A glycine lies on the exposed face of one helix in the target, a Uma2 family endonuclease from Armatimonas. With no side chain of its own, it leaves the backbone open between a methionine and a phenylalanine, and a 94-residue minibinder is modelled with its β-sheet across this helix. All structures here are predicted, and every change in binding is a computational judgement of those structures rather than a measurement.

The target sequence is: MAPAGDAHGAYTMDLATELNYYIRLHDLGRGYAAETGFRLSRNPDTVLAPDFAFVAKARLTEQPGPGFVALVPDLVLETRSPGDTSKGMADKLALWMGFGVRLALHLEPRTKRLTVHTPGSPPQVLTAADTLTGGDVLPGFTLPLSRLFA

The starting binder sequence is: MYSEEELERAKEKMKKVFEELKEKGFDVETIKKLVRKGFKLSEDAELMVQFFSADEDSKNLVVRFNPDAPFVLVFVLSLDDDGTPNVKVHELIQ

Co-folded model of the target and the binder:
């Protein structure tokens, strides 16, 4: 696995920080750092590692264990890197959505776009002029994207 | 929990549904009807059907449902260049 680049790391950290600060402040559940493994399928045995993930409090066990997470996250962040193909990223996002992720964020540092995927709705492409909301997944969360893409 | 043979049969069922769609159309409502019929899903079974596209060249159809057993199947379909469906199936651990 190739190391993440400068833009990938910086934008991922900035967005993950905004999300996780809000999650912690409001005791909404558990945020997971990049490269945390999620084992969600046994046939085939599949482990995915998003750039950030969130599991709502009501769905958590008491403590994190030593193995991969066996819960479908409520929110995932996937940050586009130069090594990603459009097909590979689309397949990954489709898989997250199929597993039951309620809010999937595709962050594209090069183009300064954030695409929001929710079940049953067309994707919404956001730019610096827009505000990201958390919907039912992160109630009350808002982030003007000028703060991320400025 | 599905065996490998059961998953292969589920994959073949989905391919048959996809063949019917070629004649009846690729709209969400038609897909839902054919999936419910082909897999004999109860009326209250959750069924998610969503087209997903990252760009003009990358398109997926995601079909997710909870059959009457205690597990969930997720199908991710894509089209090869000649229009042949590529079907992958996953059994969720939950």
């Amino acid at each position: 696995m190739a190391p993440a680049g400068d833009a990938h790391g910086a934008y991922t950290m900035d967005l993950a920080t905004e999300l996780n600060y809000y999650i912690r402040l409001h005791d909404l559940g558990r945020g997971y750092a990049a490269e945390t493994g999620f084992r969600l399928s046994r046939n085939p045995d599949t482990v995915l590692a998003p750039d950030f993930a969130f599991v709502a409090k009501a769905r958590l066990t008491e403590q994190p264990g030593p193995g991969f997470v066996a819960l479908v996250p409520d929110l995932v962040l996937e940050t586009r890197s130069p090594g990603d193909t459009s097909k590979g990223m689309a397949d990954k996002l489709a898989l997250w959505m199929g597993f039951g992720v309620r809010l999937a964020l595709h962050l594209e540092p090069r183009t300064k776009r954030l695409t929001v995927h929710t079940p049953g709705s067309p994707p919404q492409v956001l730019t610096a002029a827009d505000t990201l909301t958390g919907g039912d997944v992160l109630p009350g969360f808002t982030l003007p994207l000028s703060r991320l893409f400025a | 929990m599905y065996s490998e043979e059961e998953l292969e049969r589920a994959k073949e069922k989905m391919k048959k549904v996809f063949e019917e769609l070629k004649e009846k159309g690729f709209d969400v409502e038609t897909i839902k009807k054919l999936v419910r019929k082909g897999f004999k899903l109860s009326e209250d079974a959750e069924l998610m059907v969503q087209f997903f596209s990252a760009d003009e060249d990358s398109k997926n159809l995601v079909v997710r449902f909870n059959p009457d057993a205690p597990f969930v199947l997720v199908f991710v379909l894509s089209l090869d260049d000649d229009g042949t469906p590529n079907v992958k199936v996953h059994e969720l651990i939950q």

At the outset, binder strands 1 to 3 cover the helix from target S86 to F99, which includes the glycine, G98. Strand 1 also reaches target H117 and the loop after it, while strand 4 and the binder's N-terminus meet the target around R42. Each round mutates the baseline, the best design so far, and is compared with it.

In the first round, the predicted grip of the F52I/V76I/L92Q variant on the target tightens. On strand 1, I52 keeps the phenylalanine's contacts with target A90, L93, A94 and H117 and adds M97. On strand 3, I76 reaches target A94 as well as L95. On strand 4, Q92 gives up target L40 but stays against F99 and hydrogen-bonds to its backbone, which leucine's side chain cannot do. Elsewhere, binder N60 gains target A90, and the N-terminal contacts with target R42 and N43 fall away. No mutation can be credited individually, and all three enter the baseline.

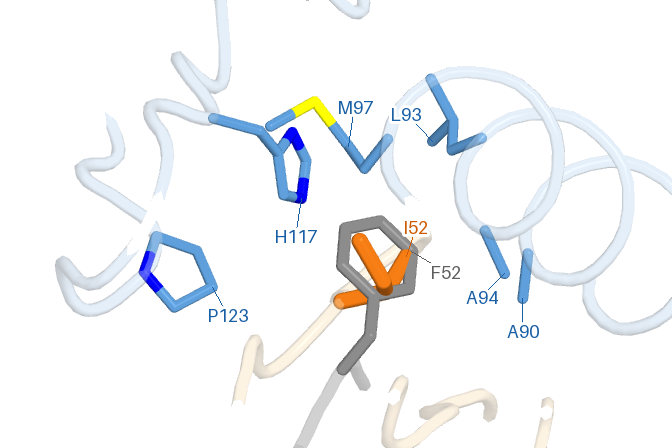
F52I among target A90, L93, A94, M97 and H117, with the old side chain gray, the new one orange and target residues blue. Throughout, dashed lines are the polar contacts of just the one model drawn; the text counts only contacts that most of the models share.

The next round introduces F51Y/V62L/K88M, and the predicted outcome for binding is a steep decline. Binder F51 only grazes target H117 and P123, V62 on strand 2 rests on target A94, and K88 on strand 4 forms a salt bridge with target D91. Methionine cannot keep that charge pair, but the variant has no reliable placement from which to assign blame. It is discarded.

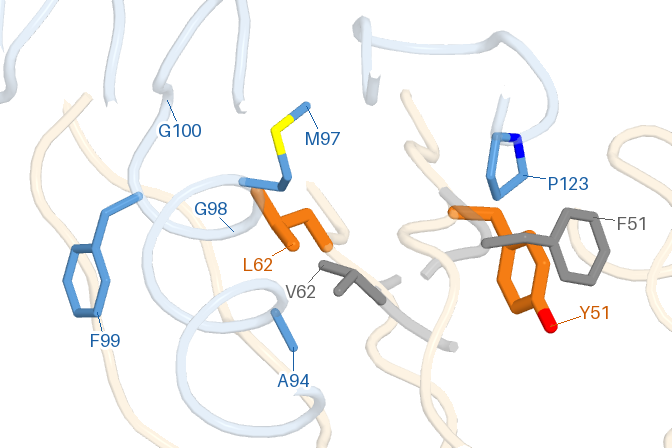
V62L and F51Y, overlaid on the baseline pose, near target A94, M97, G98 and P123.

If V62L alone were made, binding would probably be severely compromised as well. The model cannot dock this variant with confidence, so this mutation could account for the preceding result. Valine is compact and suits a β-strand, and the longer leucine may hold the sheet away from target A94.

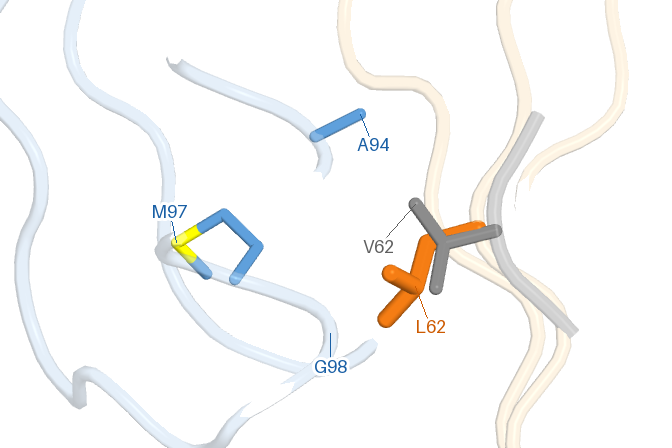
V62L, overlaid on the baseline pose, beside target A94, M97 and G98.

With Q50K, the modelled grip loosens sharply, and the pose becomes uncertain. Binder Q50, on strand 1, lies against target M97 and P119 and hydrogen-bonds to the backbone of T118, G120 and S121. An amide can both donate and accept hydrogen bonds, whereas lysine is longer, charged and only a donor, which plausibly makes it a poor partner for this loop.

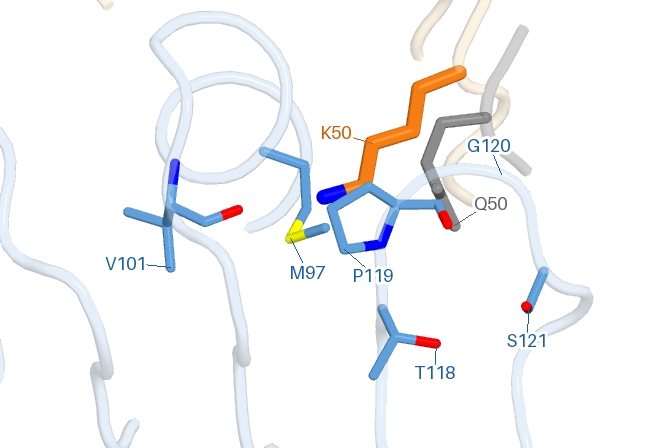
Q50K, overlaid on the baseline pose, by target M97 and the T118 to S121 loop.

Another round makes the change V62I, and the computed result is a large decline in binding. No dependable complex emerges. Isoleucine retains valine's β-branching and adds just one carbon, which suggests that space over target A94, more than strand preference, is the constraint.

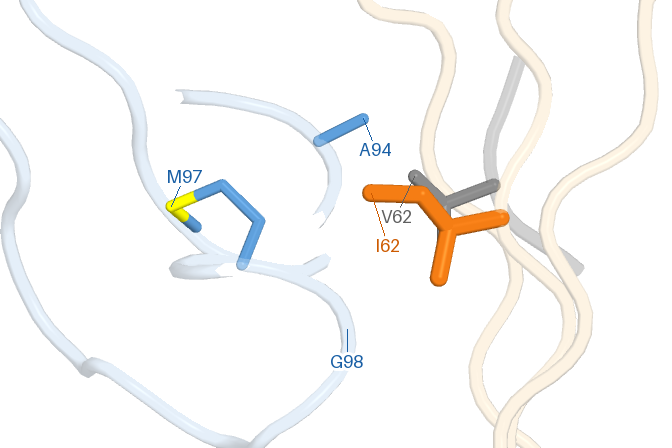
V62I with target A94, M97 and G98.

Were I52L made, binding would be expected to suffer badly. Binder I52 sits in the largely hydrophobic patch of target A90, L93, A94, M97 and H117, while its isomer leucine yields no trustworthy pose. Branch position may matter, but the larger phenylalanine occupied this site at the start, and the contacts do not explain the loss.

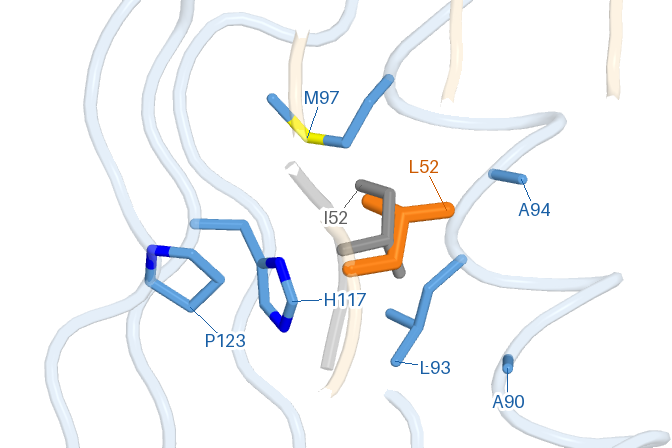
I52L amid target A90, L93, A94, M97 and H117.

The predicted hold of the V74Q variant weakens greatly. Binder V74, on strand 3, covers target G98, and with glutamine there the binding mode is unresolved. A flexible polar side chain is probably ill suited to a spot where it would be shielded from water without an assured hydrogen-bond partner.

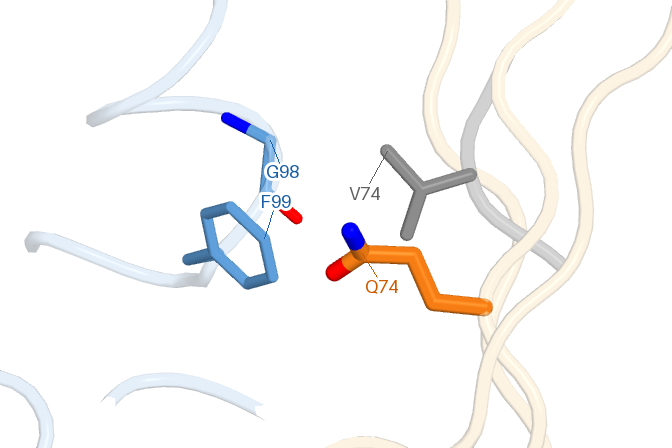
V74Q opposite target G98 and F99.

The binder next receives A54L/D55T/Q92T, and predicted binding falls steeply. In the baseline, strand 1 sets A54 against target M89 and A90 and hydrogen-bonds through D55 to target S86, while binder Q92 bonds to the backbone of target F99. Leucine could crowd the helix and the short threonines could miss their partners, but without a credible pose these effects cannot be separated.

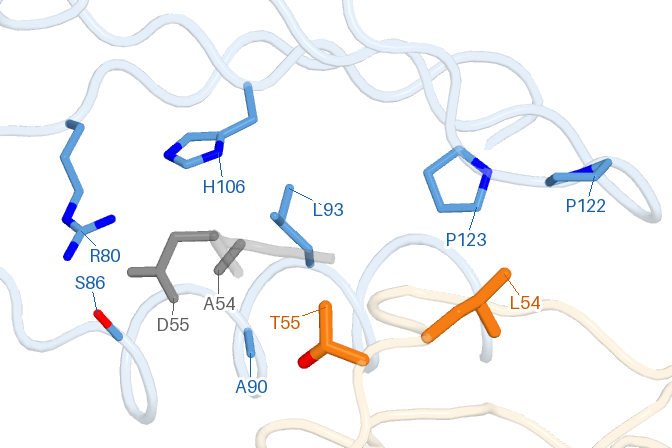
A54L and D55T, overlaid on the baseline pose, near target R80, S86, A90 and L93.

If D55H were introduced, binding would probably be heavily impaired. The aspartate hydrogen-bonds to target S86, with target R80 nearby, and the histidine variant cannot be placed reliably. A bulkier, mostly neutral ring seems a poor substitute for a small carboxylate in this polar corner.

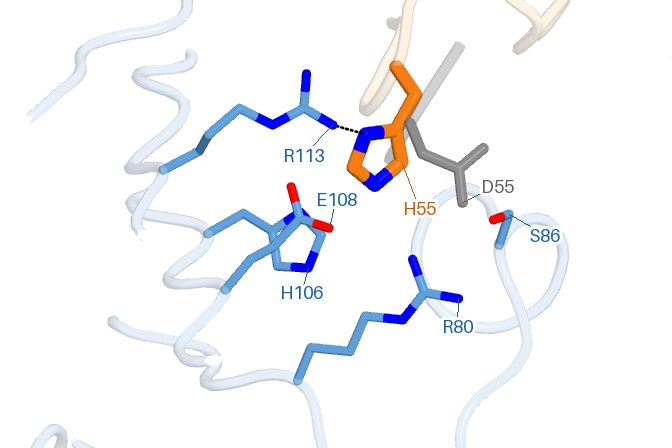
D55H near target R80, S86, H106 and E108.

For M48I/F51M/A54Y, all on strand 1, the computed grip slackens drastically. Binder M48 only brushes target M97, and F51 is similarly peripheral, whereas A54 lies directly on target M89 and A90. Tyrosine in place of that alanine is a natural suspect, although the mutations are not tested separately and the variant's orientation is in doubt.

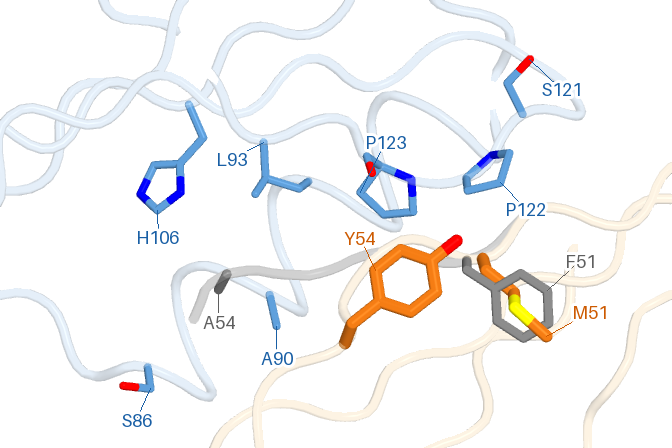
A54Y and F51M, overlaid on the baseline pose, near target A90, L93, H106 and P123.

The following round brings R64H, and the modelled consequence is a severe drop in binding. From strand 2, binder R64 hydrogen-bonds to the backbone of target G98, where carbonyls at the end of a helix welcome a positive donor. Histidine may be too short to take over, and it produces no convincing complex. The baseline still carries only the first round's mutations.

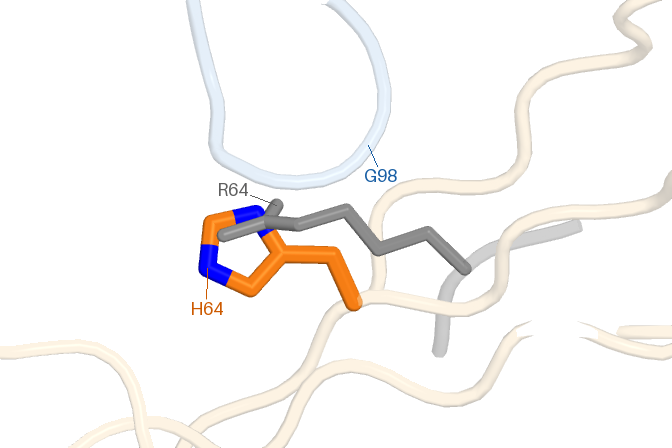
R64H beside target G98.

If Q50N were made, binding would probably be improved. Asparagine keeps the hydrogen bonds to the backbone of target T118 and G120 and the contact with P119, while letting go of M97 and S121. The lost contacts do not explain a gain, but the same amide on a shorter, less flexible arm may fit the loop more readily. Q50N joins the baseline.

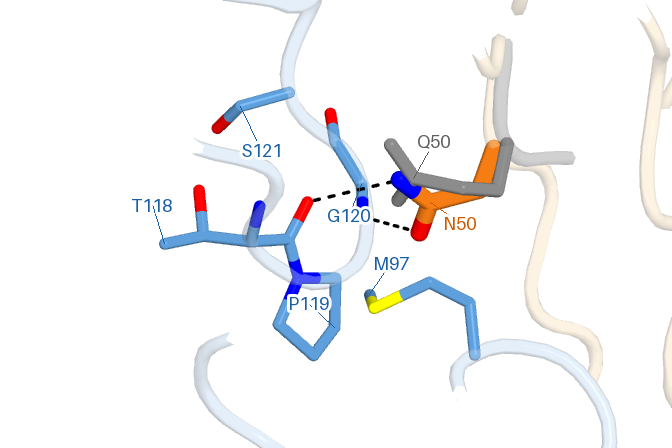
Q50N with target M97, T118, P119, G120 and S121.

The grip of the M48Y/D55Y/N60E variant is predicted to loosen considerably. In the updated baseline, binder M48 touches target P119, and D55 adds a salt bridge with target R80 to its bond with S86. Binder N60, on strand 2, nestles against target A90 and A94, hydrogen-bonding to the A90 backbone and to D91. Tyrosine removes the charge facing R80, and glutamate brings a like charge toward D91. Either could contribute, but no firm pose is available to tell.

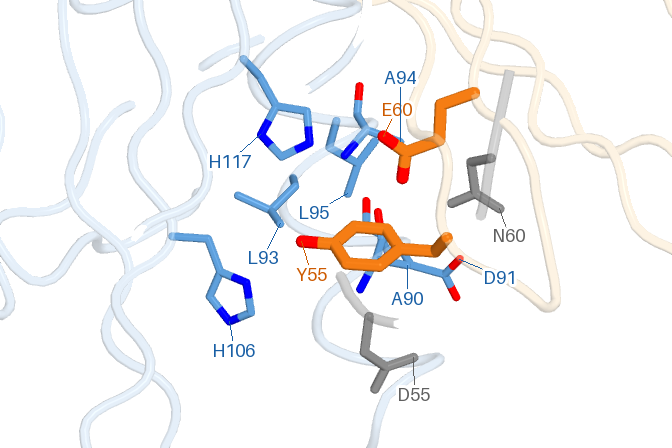
N60E and D55Y, overlaid on the baseline pose, near target A90, D91, A94 and H106.

A further round makes the change V62E, and the expected outcome is a large loss of binding. The model again settles on no clear arrangement. Like leucine and isoleucine, glutamate is larger than valine, and it would also press a charge against the methyl group of target A94.

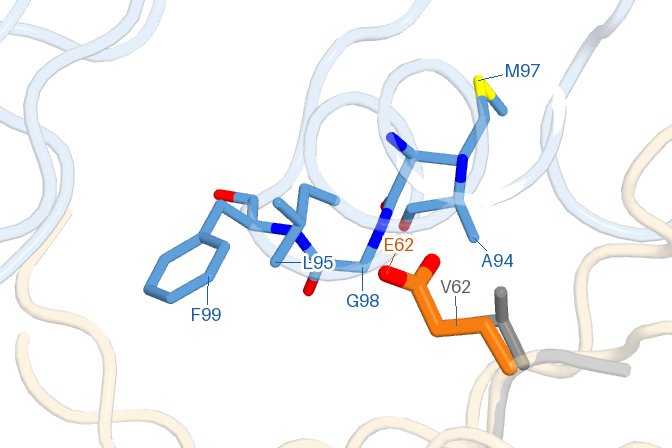
V62E, overlaid on the baseline pose, with target A94, M97 and G98.

With K88G in place, binding would probably be much weaker. Binder K88 pairs with target D91, although it also lies near the like charge of target K87. Glycine removes both interactions and leaves the docking uncertain. The salt bridge may outweigh the repulsion, or glycine may simply destabilize strand 4.

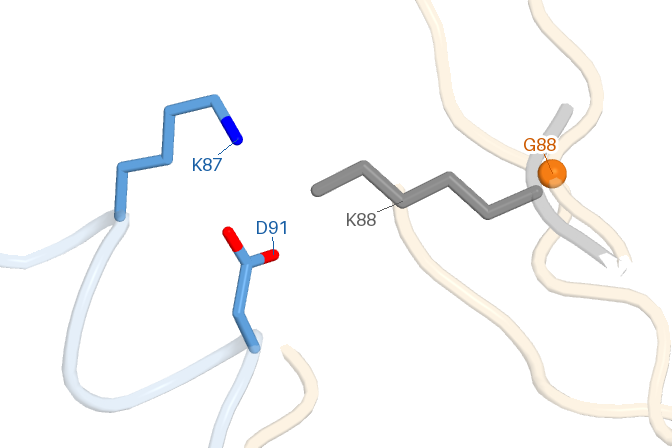
K88G near target K87 and D91.

The modelled grip of the F51L/I52L/S58P variant loosens markedly, with no well-defined pose. Binder F51 is marginal at this stage, and I52L has already fared poorly alone. Binder S58, on strand 2, touches target S86 and hydrogen-bonds to the backbone of K87. Proline lacks its hydroxyl and could distort the strand, though its share of the decline is unknown.

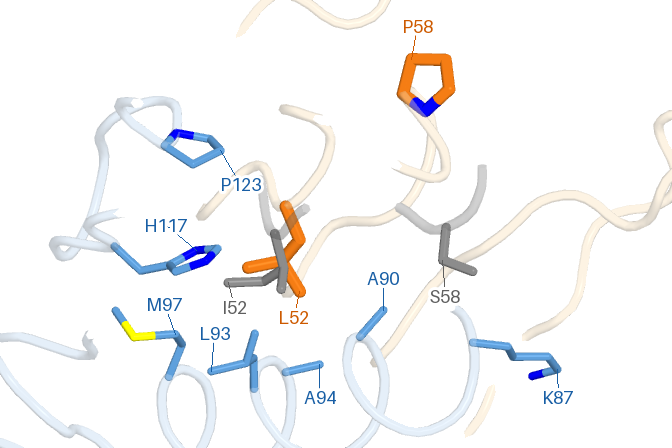
I52L and S58P near target K87, A90, L93, A94 and M97.

The binder then acquires V74I, and the predicted outcome is a large improvement. Where valine covers only target G98, isoleucine extends to F99 as well. Binder N50 also gains a hydrogen bond to the backbone of target S121, and binder F51 settles on target P123, while binder R64 no longer packs against G98. Taken with V74Q, this suggests that the space over the glycine rewards added bulk if it is nonpolar. V74I is carried forward.

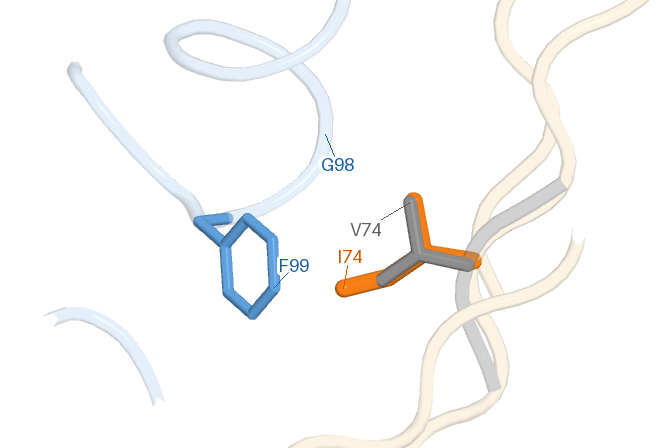
V74I against target G98 and F99.

If M1L were made, binding would probably be essentially untouched. Binder M1, in the N-terminal loop, barely reaches target N43, and leucine makes no lasting contact. The position appears to lie outside the working interface, and the baseline is retained.

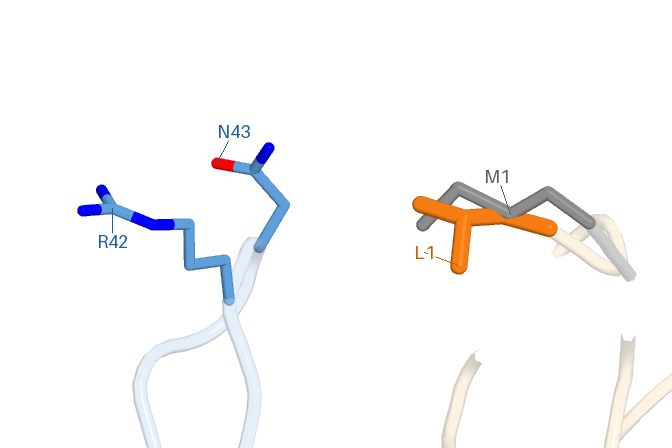
M1L near target R42 and N43.

The best design overall is therefore Q50N/F52I/V74I/V76I/L92Q, which has a confidently modelled interface and is predicted to bind far better than the start.

Its sequence is: MYSEEELERAKEKMKKVFEELKEKGFDVETIKKLVRKGFKLSEDAELMVNFISADEDSKNLVVRFNPDAPFVLIFILSLDDDGTPNVKVHEQIQ

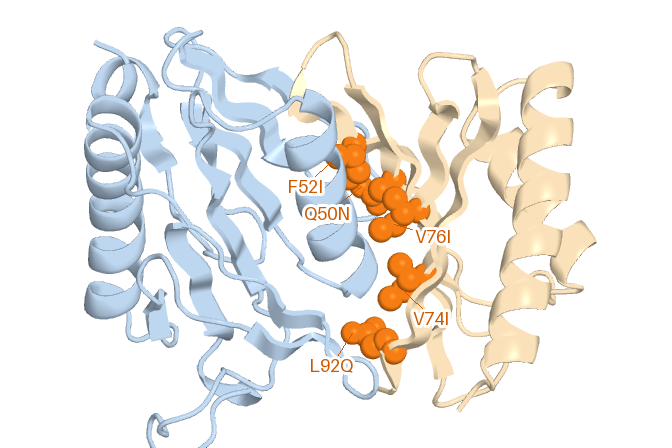
The final complex, with the target pale blue, the binder pale orange and side chains that differ from the start as orange spheres.

For this target, the predictions favor a sheet of β-branched hydrophobic residues fitted closely to the helix. Binder position 74 does best with isoleucine over target G98 and F99, and position 62 with valine, nothing larger, over target A94. Isoleucines at 52 and 76 complete the patch, although their benefit is seen only together with Q92. Around this core, the models favor polar anchors on the binder: N50 for the backbone of the target's T118 to S121 loop, D55 for target R80 and S86, and R64 and Q92 for the backbone at the helix end. Binder K88 is worth keeping, and so, on weaker evidence from combined mutations, are the small A54, S58 and N60. The changes to avoid are extra bulk or charge at 62, leucine at 52, a polar residue such as glutamine at 74, lysine at 50, histidine at 55 or 64, and glycine at 88.